# Fitting a Minibinder to a CopG-like Protein

One glutamate stood out at this site, a negative charge on a helical surface otherwise rich in leucines. It belonged to our target, a bacterial CopG-like ribbon-helix-helix domain-containing protein.

Here is the target sequence: MTAKITLNLPDEVYHQAELLAQQCHRSVSEILVETLENFLLPTAKPVSALSDSELIAQTQLRLQPVQEQRLSELLDRQQSGTIISVEREELQALIHIYEARLLRQAQALNEAVRRGLLEPLKG

And here is the starting minibinder, 78 residues long: SREAEIEELKEIVRVLLQVMASGDAELASNNIKILVRVARFQLPDAKEIAIEVIREFIAKVESEETKEDARKLIRELQ

Predicted structure:
């Protein structure tokens, strides 16, 4: 499954993507997709391959507070019917970010328990 | 596609239910509730789909404490 989105990139970001594309013999689009995948889905290594310290850090993955606040605002606007088109696109992107971080965090938690690094919480 | 979105939602819920079984029921429950609210943007029946997965989990898990945590989550989703 692939999604199509349109982004307005700061010139500095686009230029850096061009430099990487030239260095790697890839298109700018490929670099952007790979960069987003690595950032949003730190799954370049499966959780089984992470060091213990890297793994613990990933059990603590959360959205930045600004992103959490914005996601909540946009969900409220969607629910109240006041969301506009550009905001709907922003909401879709934030949902992807949220879901990717949540999946990675949950995978890291399960692996950390499997390794004995975290004790199960029993009330 | 709708089918792909459904399977992605189910996968995340299943992984979070394993977190619940590992003893962090609060984190799993809170995040499943948020996930359902978020997923309804693209899947209007996301709640019903998640509840189905949770019921399958309840049928398989041995811990009565975990079963009760999962039943509570279903009540909170409804």
């Amino acid at each position: 499954m692939t999604a199509k989105i349109t982004l307005n990139l700061p010139d500095e970001v686009y230029h850096q993507a061009e430099l990487l594309a030239q260095q790697c013999h890839r298109s700018v689009s490929e670099i952007l997709v790979e960069t987003l995948e690595n950032f949003l889905l730190p799954t370049a290594k499966p959780v089984s391959a992470l060091s213990d310290s890297e793994l613990i850090a990933q059990t603590q993955l959360r959205l930045q507070p600004v992103q959490e606040q914005r996601l909540s605002e946009l969900l409220d606007r969607q629910q109240s019917g006041t969301i506009i088109s550009v905001e709907r696109e922003e909401l879709q992107a934030l949902i992807h970010i949220y879901e990717a971080r949540l999946l990675r965090q949950a995978q890291a938690l399960n692996e950390a328990v499997r390794r004995g690094l975290l004790e199960p919480l029993k009330g | 596609s709708r089918e792909a979105e459904i399977e992605e939602l189910k996968e995340i819920v299943r992984v979070l239910l394993q977190v619940m079984a590992s003893g962090d029921a609060e984190l799993a429950s809170n995040n499943i509730k948020i996930l359902v609210r978020v997923a309804r943007f693209q899947l209007p029946d996301a709640k019903e789909i998640a509840i189905e997965v949770i019921r399958e989990f309840i049928a398989k898990v041995e811990s009565e404490e975990t079963k009760e945590d999962a039943r509570k989550l279903i009540r909170e989703l409804q």

The binder's first helix lay along the target from E99 to V113, while its second reached the target's Q78, I95 and Y98. We will follow a ranked series of variants, comparing each round with the parent, meaning the best design up to that point. All structures and binding outcomes here were computed, and none was measured.

## Along the two binder helices

We begin in the second helix with F41->A, which greatly improved predicted binding. The phenylalanine had rested against the target's Q78 and I95, whereas alanine only grazed those residues, along with L75 and L91. Why would less contact help? Perhaps the ring was too bulky to let the helix settle, although the contacts alone did not establish that. This variant became the parent.

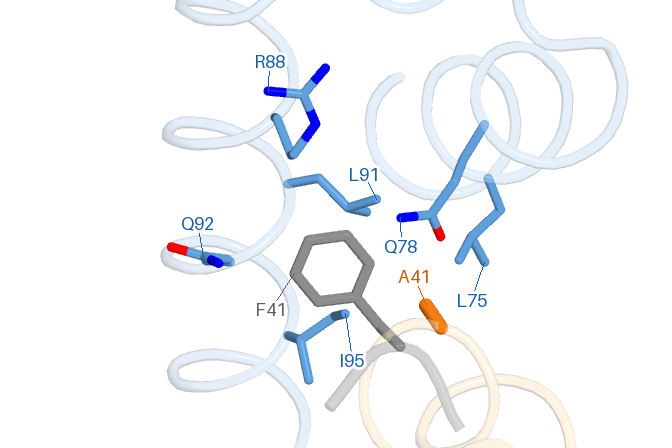
F41->A is shown near the target's L75, Q78, L91 and I95, with the old side chain gray, the new one orange and target residues blue. The close-ups each come from a single predicted structure, whose polar contacts are dashed; the text goes by what most predictions agree on, which may be fewer bonds.

With E8->L + L35->A, one edit in each helix, computed binding went far down. Leucine at position 8 removed a negative charge near the target's E99 and leaned against that residue. Meanwhile, the binder's L35 had covered the target's E99 and L102, and alanine scarcely reached L102. Lost packing may have outweighed any relief from repulsion, but the edits were not separated. Neither was kept.

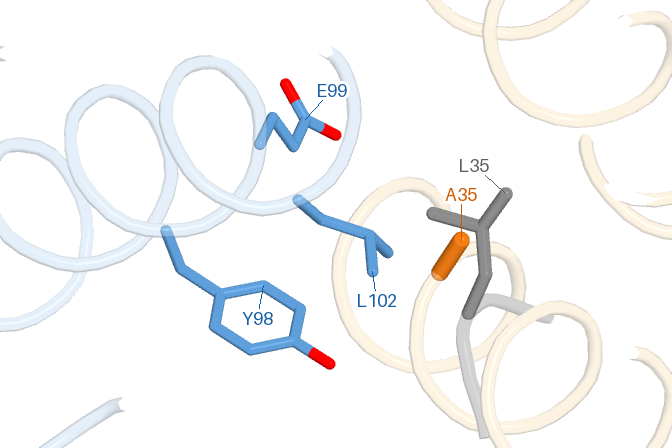
L35->A appears beside the target's Y98, E99 and L102.

Next came E8->R + S22->N, at opposite ends of the first helix, and the pair outperformed the parent in silico. Arginine turned the like-charge encounter with the target's E99 into a salt bridge. Where serine had only brushed the surface, asparagine hydrogen-bonded to the target's N110 and lay against V113. Either could explain the gain, which came although the binder's L35 lost touch with E99. Both edits were carried forward.

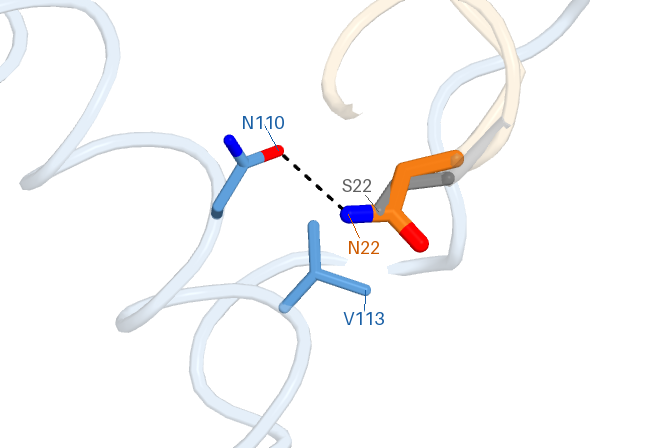
S22->N is drawn with the target's N110 and V113.

## The first helix and its surroundings

I12->D left the design far less likely to bind, by the model. In the middle of the first helix, isoleucine had nestled among the target's E99, L102 and L103. With aspartate, no reliable bound arrangement emerged. The likely reason was twofold: a charge is costly to bury against leucines, and this one would also face a glutamate. The parent kept I12.

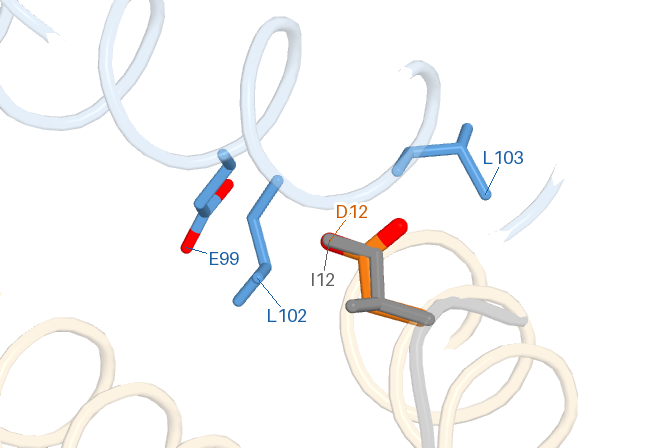
I12->D is laid onto the parent's pose, beside the target's E99, L102 and L103.

For V15->Y + G23->D, predicted binding was sharply reduced. The binder's V15 had fitted against the target's L103, A106 and Q107, with a backbone hydrogen bond to N110. In the binder's loop, G23 had bonded backbone to backbone with the target's K122. The variant could not be placed with confidence and was dropped. Tyrosine may have been too large, or the loop may have tolerated aspartate poorly.

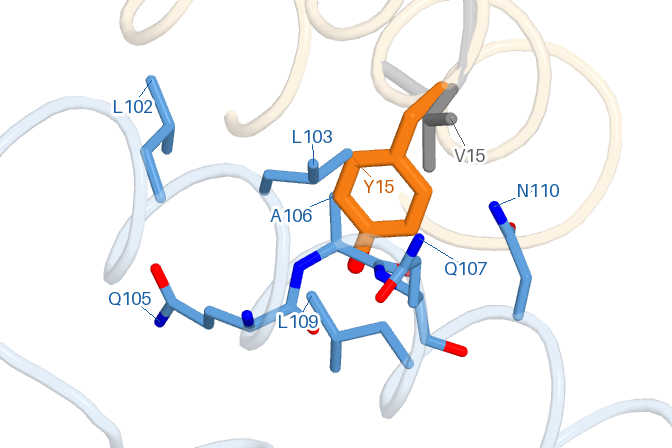
V15->Y is superimposed on the parent's pose, near the target's L103, A106, Q107 and N110.

The round with I12->R + L27->F underperformed in silico. Of isoleucine's target partners, arginine retained only L103. Early in the second helix, phenylalanine extended position 27's reach from the target's L109 to L102 and Q105 as well. Elsewhere, the binder's R37 gained a salt bridge to the target's D76, while the binder's R8, E11 and Q42 lost packing. The gains apparently did not make up for the losses, and the parent stood.

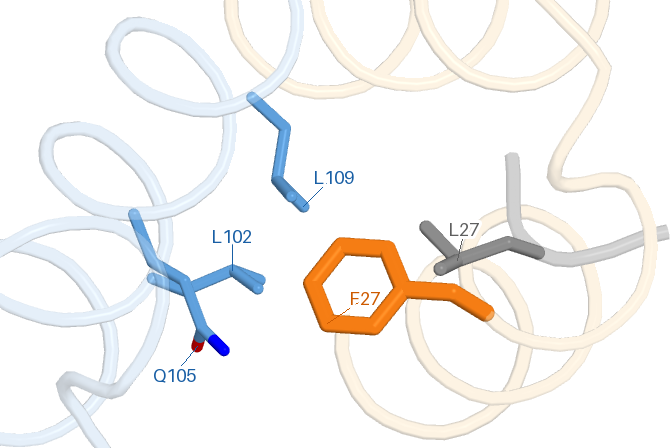
L27->F is shown with the target's L102, Q105 and L109.

Computed binding fell steeply with R8->L + L16->R, both in the first helix. One edit removed the arginine that paired with the target's E99. The other put a charge where leucine had met the target's nonpolar L102 and A106. Either might explain why no dependable complex was found, and both were set aside.

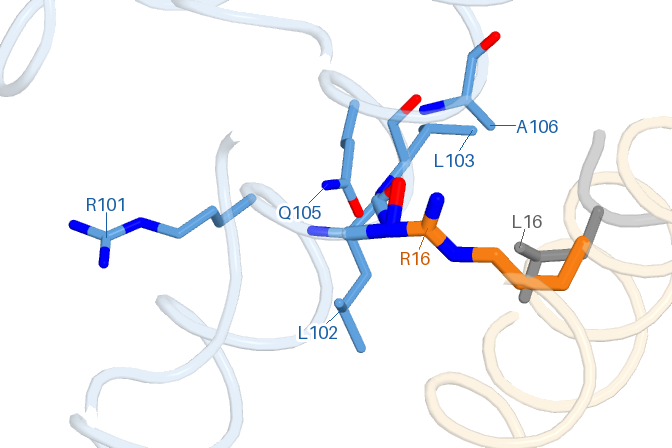
L16->R appears among the target's R101, L102, L103, Q105 and A106.

After E11->I + G23->A, predicted binding was essentially unchanged. In the first helix, isoleucine made lighter contact with the target's L103 than glutamate had. The loop's backbone hydrogen bond moved from the target's K122 to L121. The binder's V19 picked up the target's L109, while the binder's Q18 and N22 lost their hold around N110 and V113. These shifts may have balanced out, and the parent was retained.

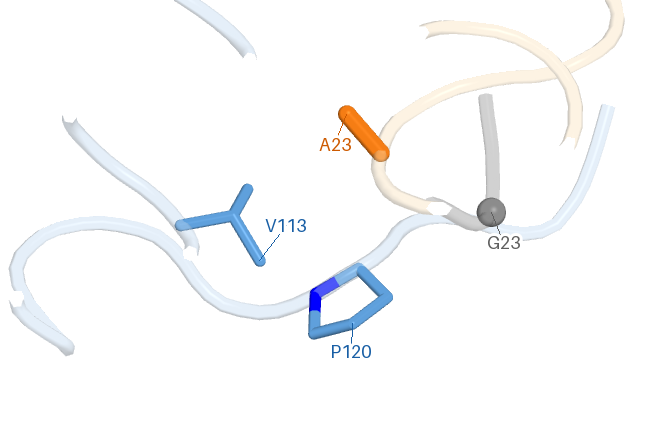
G23->A is shown near the target's V113 and P120, with the old binder laid onto the new pose.

What about R8->E + I12->A? It underperformed the parent by a wide margin in silico. Position 8 lost its salt bridge to the target's E99 and made no lasting contact, while alanine kept only a faint touch on the target's L102. The binder also sat differently. Removing charge pairing and hydrophobic bulk together probably loosened this stretch of helix, and neither edit went forward.

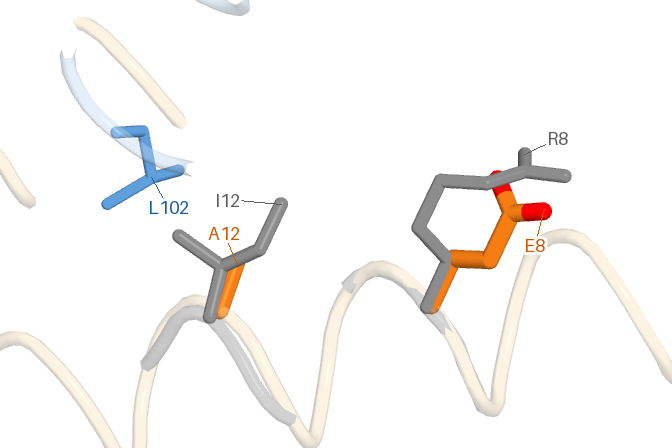
R8->E + I12->A is drawn with the target's L102, the old binder overlaid on the new pose.

## Around the binder's loop

Just before the loop, Q18->Y + N22->F made binding much less likely, by the model. Glutamine had rested against the target's N110, and asparagine had hydrogen-bonded to it while touching V113. With both amides replaced by rings, the binder had no convincing placement. Crowding and the loss of polar pairing were both plausible causes. The parent stayed.

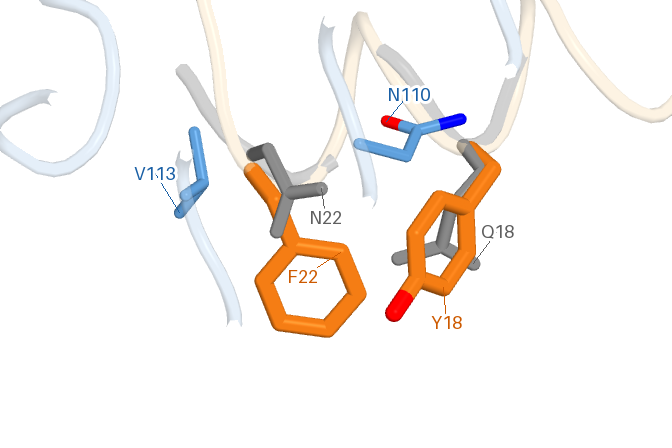
Q18->Y + N22->F is laid onto the parent's pose, beside the target's N110 and V113.

With D24->F + I34->E, computed binding went up. In the loop, aspartate had touched the target's L121, whereas phenylalanine settled onto V113 and P120, a nonpolar surface suited to a ring. In the second helix, glutamate lay against the target's Y98, as isoleucine had. Packing against the target's L109 passed from the binder's L27 to V19. The ring offered a tempting explanation, but neither edit was tested alone. Both entered the parent.

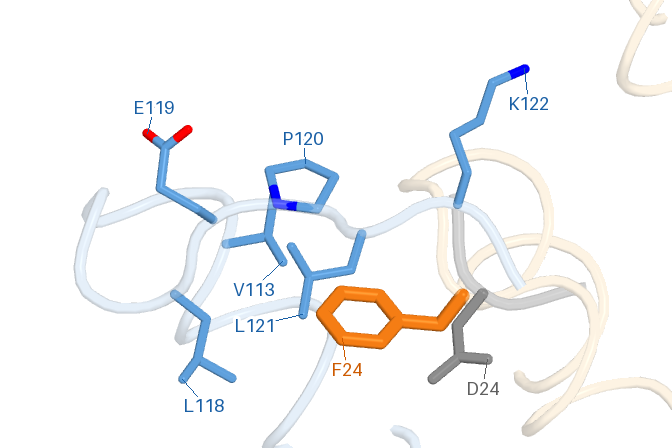
D24->F is shown with the target's V113 and its residues L118 through K122.

Just beyond the loop, L27->W performed about as well as the parent in silico. Leucine had only skimmed the target's L109, and tryptophan made fuller contact with both Q105 and L109. There seemed to be room for a ring here, which pointed suspicion toward the arginine in the earlier I12->R + L27->F round. Still, the added contact brought no clear benefit, and L27 remained.

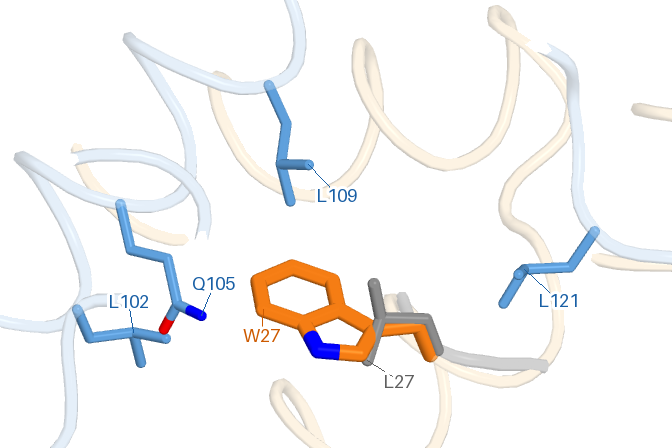
L27->W appears with the target's L102, Q105, L109 and L121.

## Across the target's helical face

Back in the first helix, V15->T left predicted binding about level. Threonine preserved the contacts with the target's L103, A106 and Q107, as well as the backbone hydrogen bond to N110. It has nearly valine's shape, with a hydroxyl replacing a methyl. Taken with the tyrosine round, this suggested that size mattered more here than strict hydrophobicity. The parent kept valine.

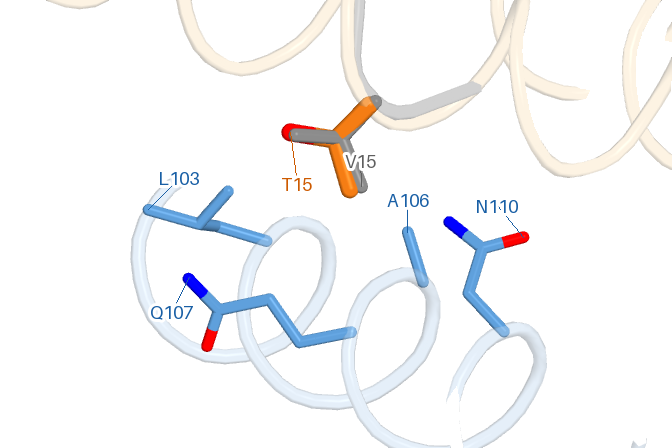
V15->T is drawn beside the target's L103, A106, Q107 and N110.

Predicted binding was reduced by N22->M + E34->F. Methionine still touched the target's V113 but gave up the hydrogen bond to N110, which bonded to the binder's Q18 instead. Phenylalanine kept contact with the target's Y98 and added L71. The cost could have come from losing either polar side chain, and the contacts could not tell us which. The pair was not adopted.

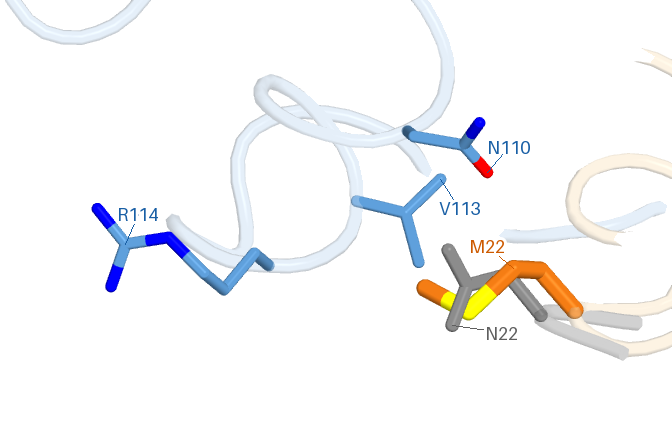
N22->M is shown near the target's N110, V113 and R114.

E5->Q + I12->F sent computed binding far down. Position 5, early in the first helix, had no stable target contact before or after. Phenylalanine met the same target residues as isoleucine, E99, L102 and L103, but the binder's R8, E11 and Q42 lost packing. The larger ring may have wedged the surfaces apart, although an effect of the glutamine was not excluded. The parent held.

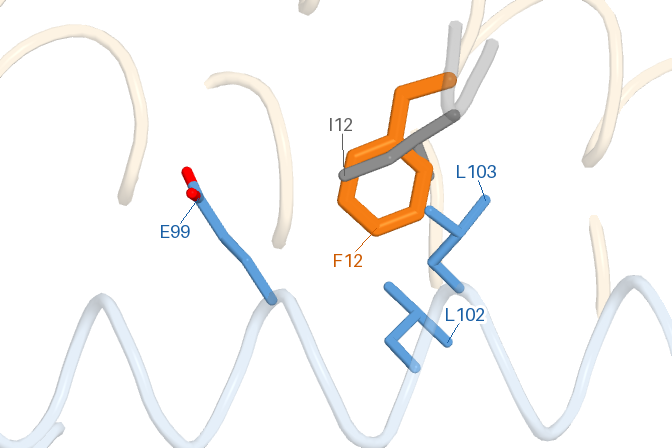
I12->F appears among the target's E99, L102 and L103.

In the second helix, N31->D left the design about as likely to bind, by the model. Both side chains lay against the target's L102. Their similar shapes probably preserved the fit, and the added charge had no evident cost. N31 was retained.

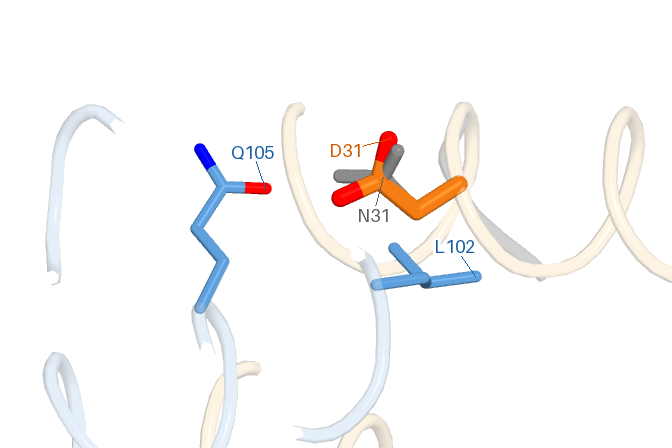
N31->D is drawn with the target's L102 and Q105.

## The whole interface

The best design overall carried E8->R + S22->N + D24->F + I34->E + F41->A. It far outperformed the start in silico, and its interface was predicted with confidence.

Here is its sequence: SREAEIERLKEIVRVLLQVMANGFAELASNNIKELVRVARAQLPDAKEIAIEVIREFIAKVESEETKEDARKLIRELQ

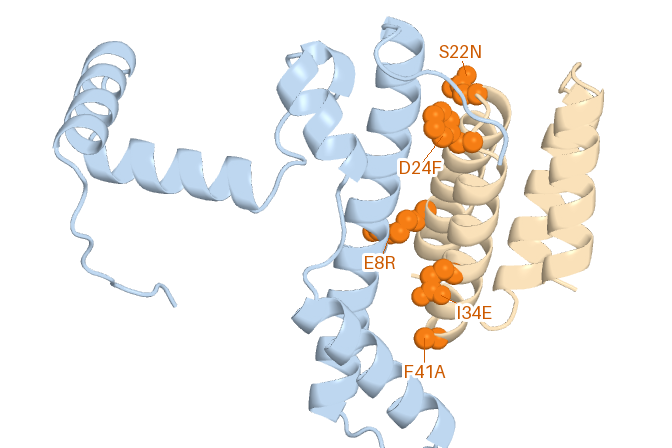
The final complex is shown with the target pale blue, the binder pale orange and the side chains that differ from the start as orange spheres.

So what did this target want? The predictions favored a closely fitted aliphatic core, with the binder's I12, V15, L16 and V19 along the target's L102, L103, A106 and L109. Beside them, the binder's L35 and V38 covered the target's L102, Y98 and I95. Position 12 looked especially demanding, since every variant that replaced its isoleucine lost ground, whereas position 15 accepted a polar residue of similar shape. At position 41, alanine was strongly preferred to phenylalanine.

Around that core, the favored designs offered arginine at position 8 to the target's E99, asparagine at 22 to its N110, phenylalanine at 24 to its V113 and P120, and glutamate at 34 to its Y98. Those edits arrived in pairs, so their individual worth remained uncertain. Binder positions 27 and 31 allowed some latitude.

The predictions argued against charge at binder position 12 and, from paired edits, against charge at 16, rings at 12, 15, 18 or 22, and trimming 12 or 35 to alanine. They favored side chains that matched the local space and polarity, and extra contact alone was not enough.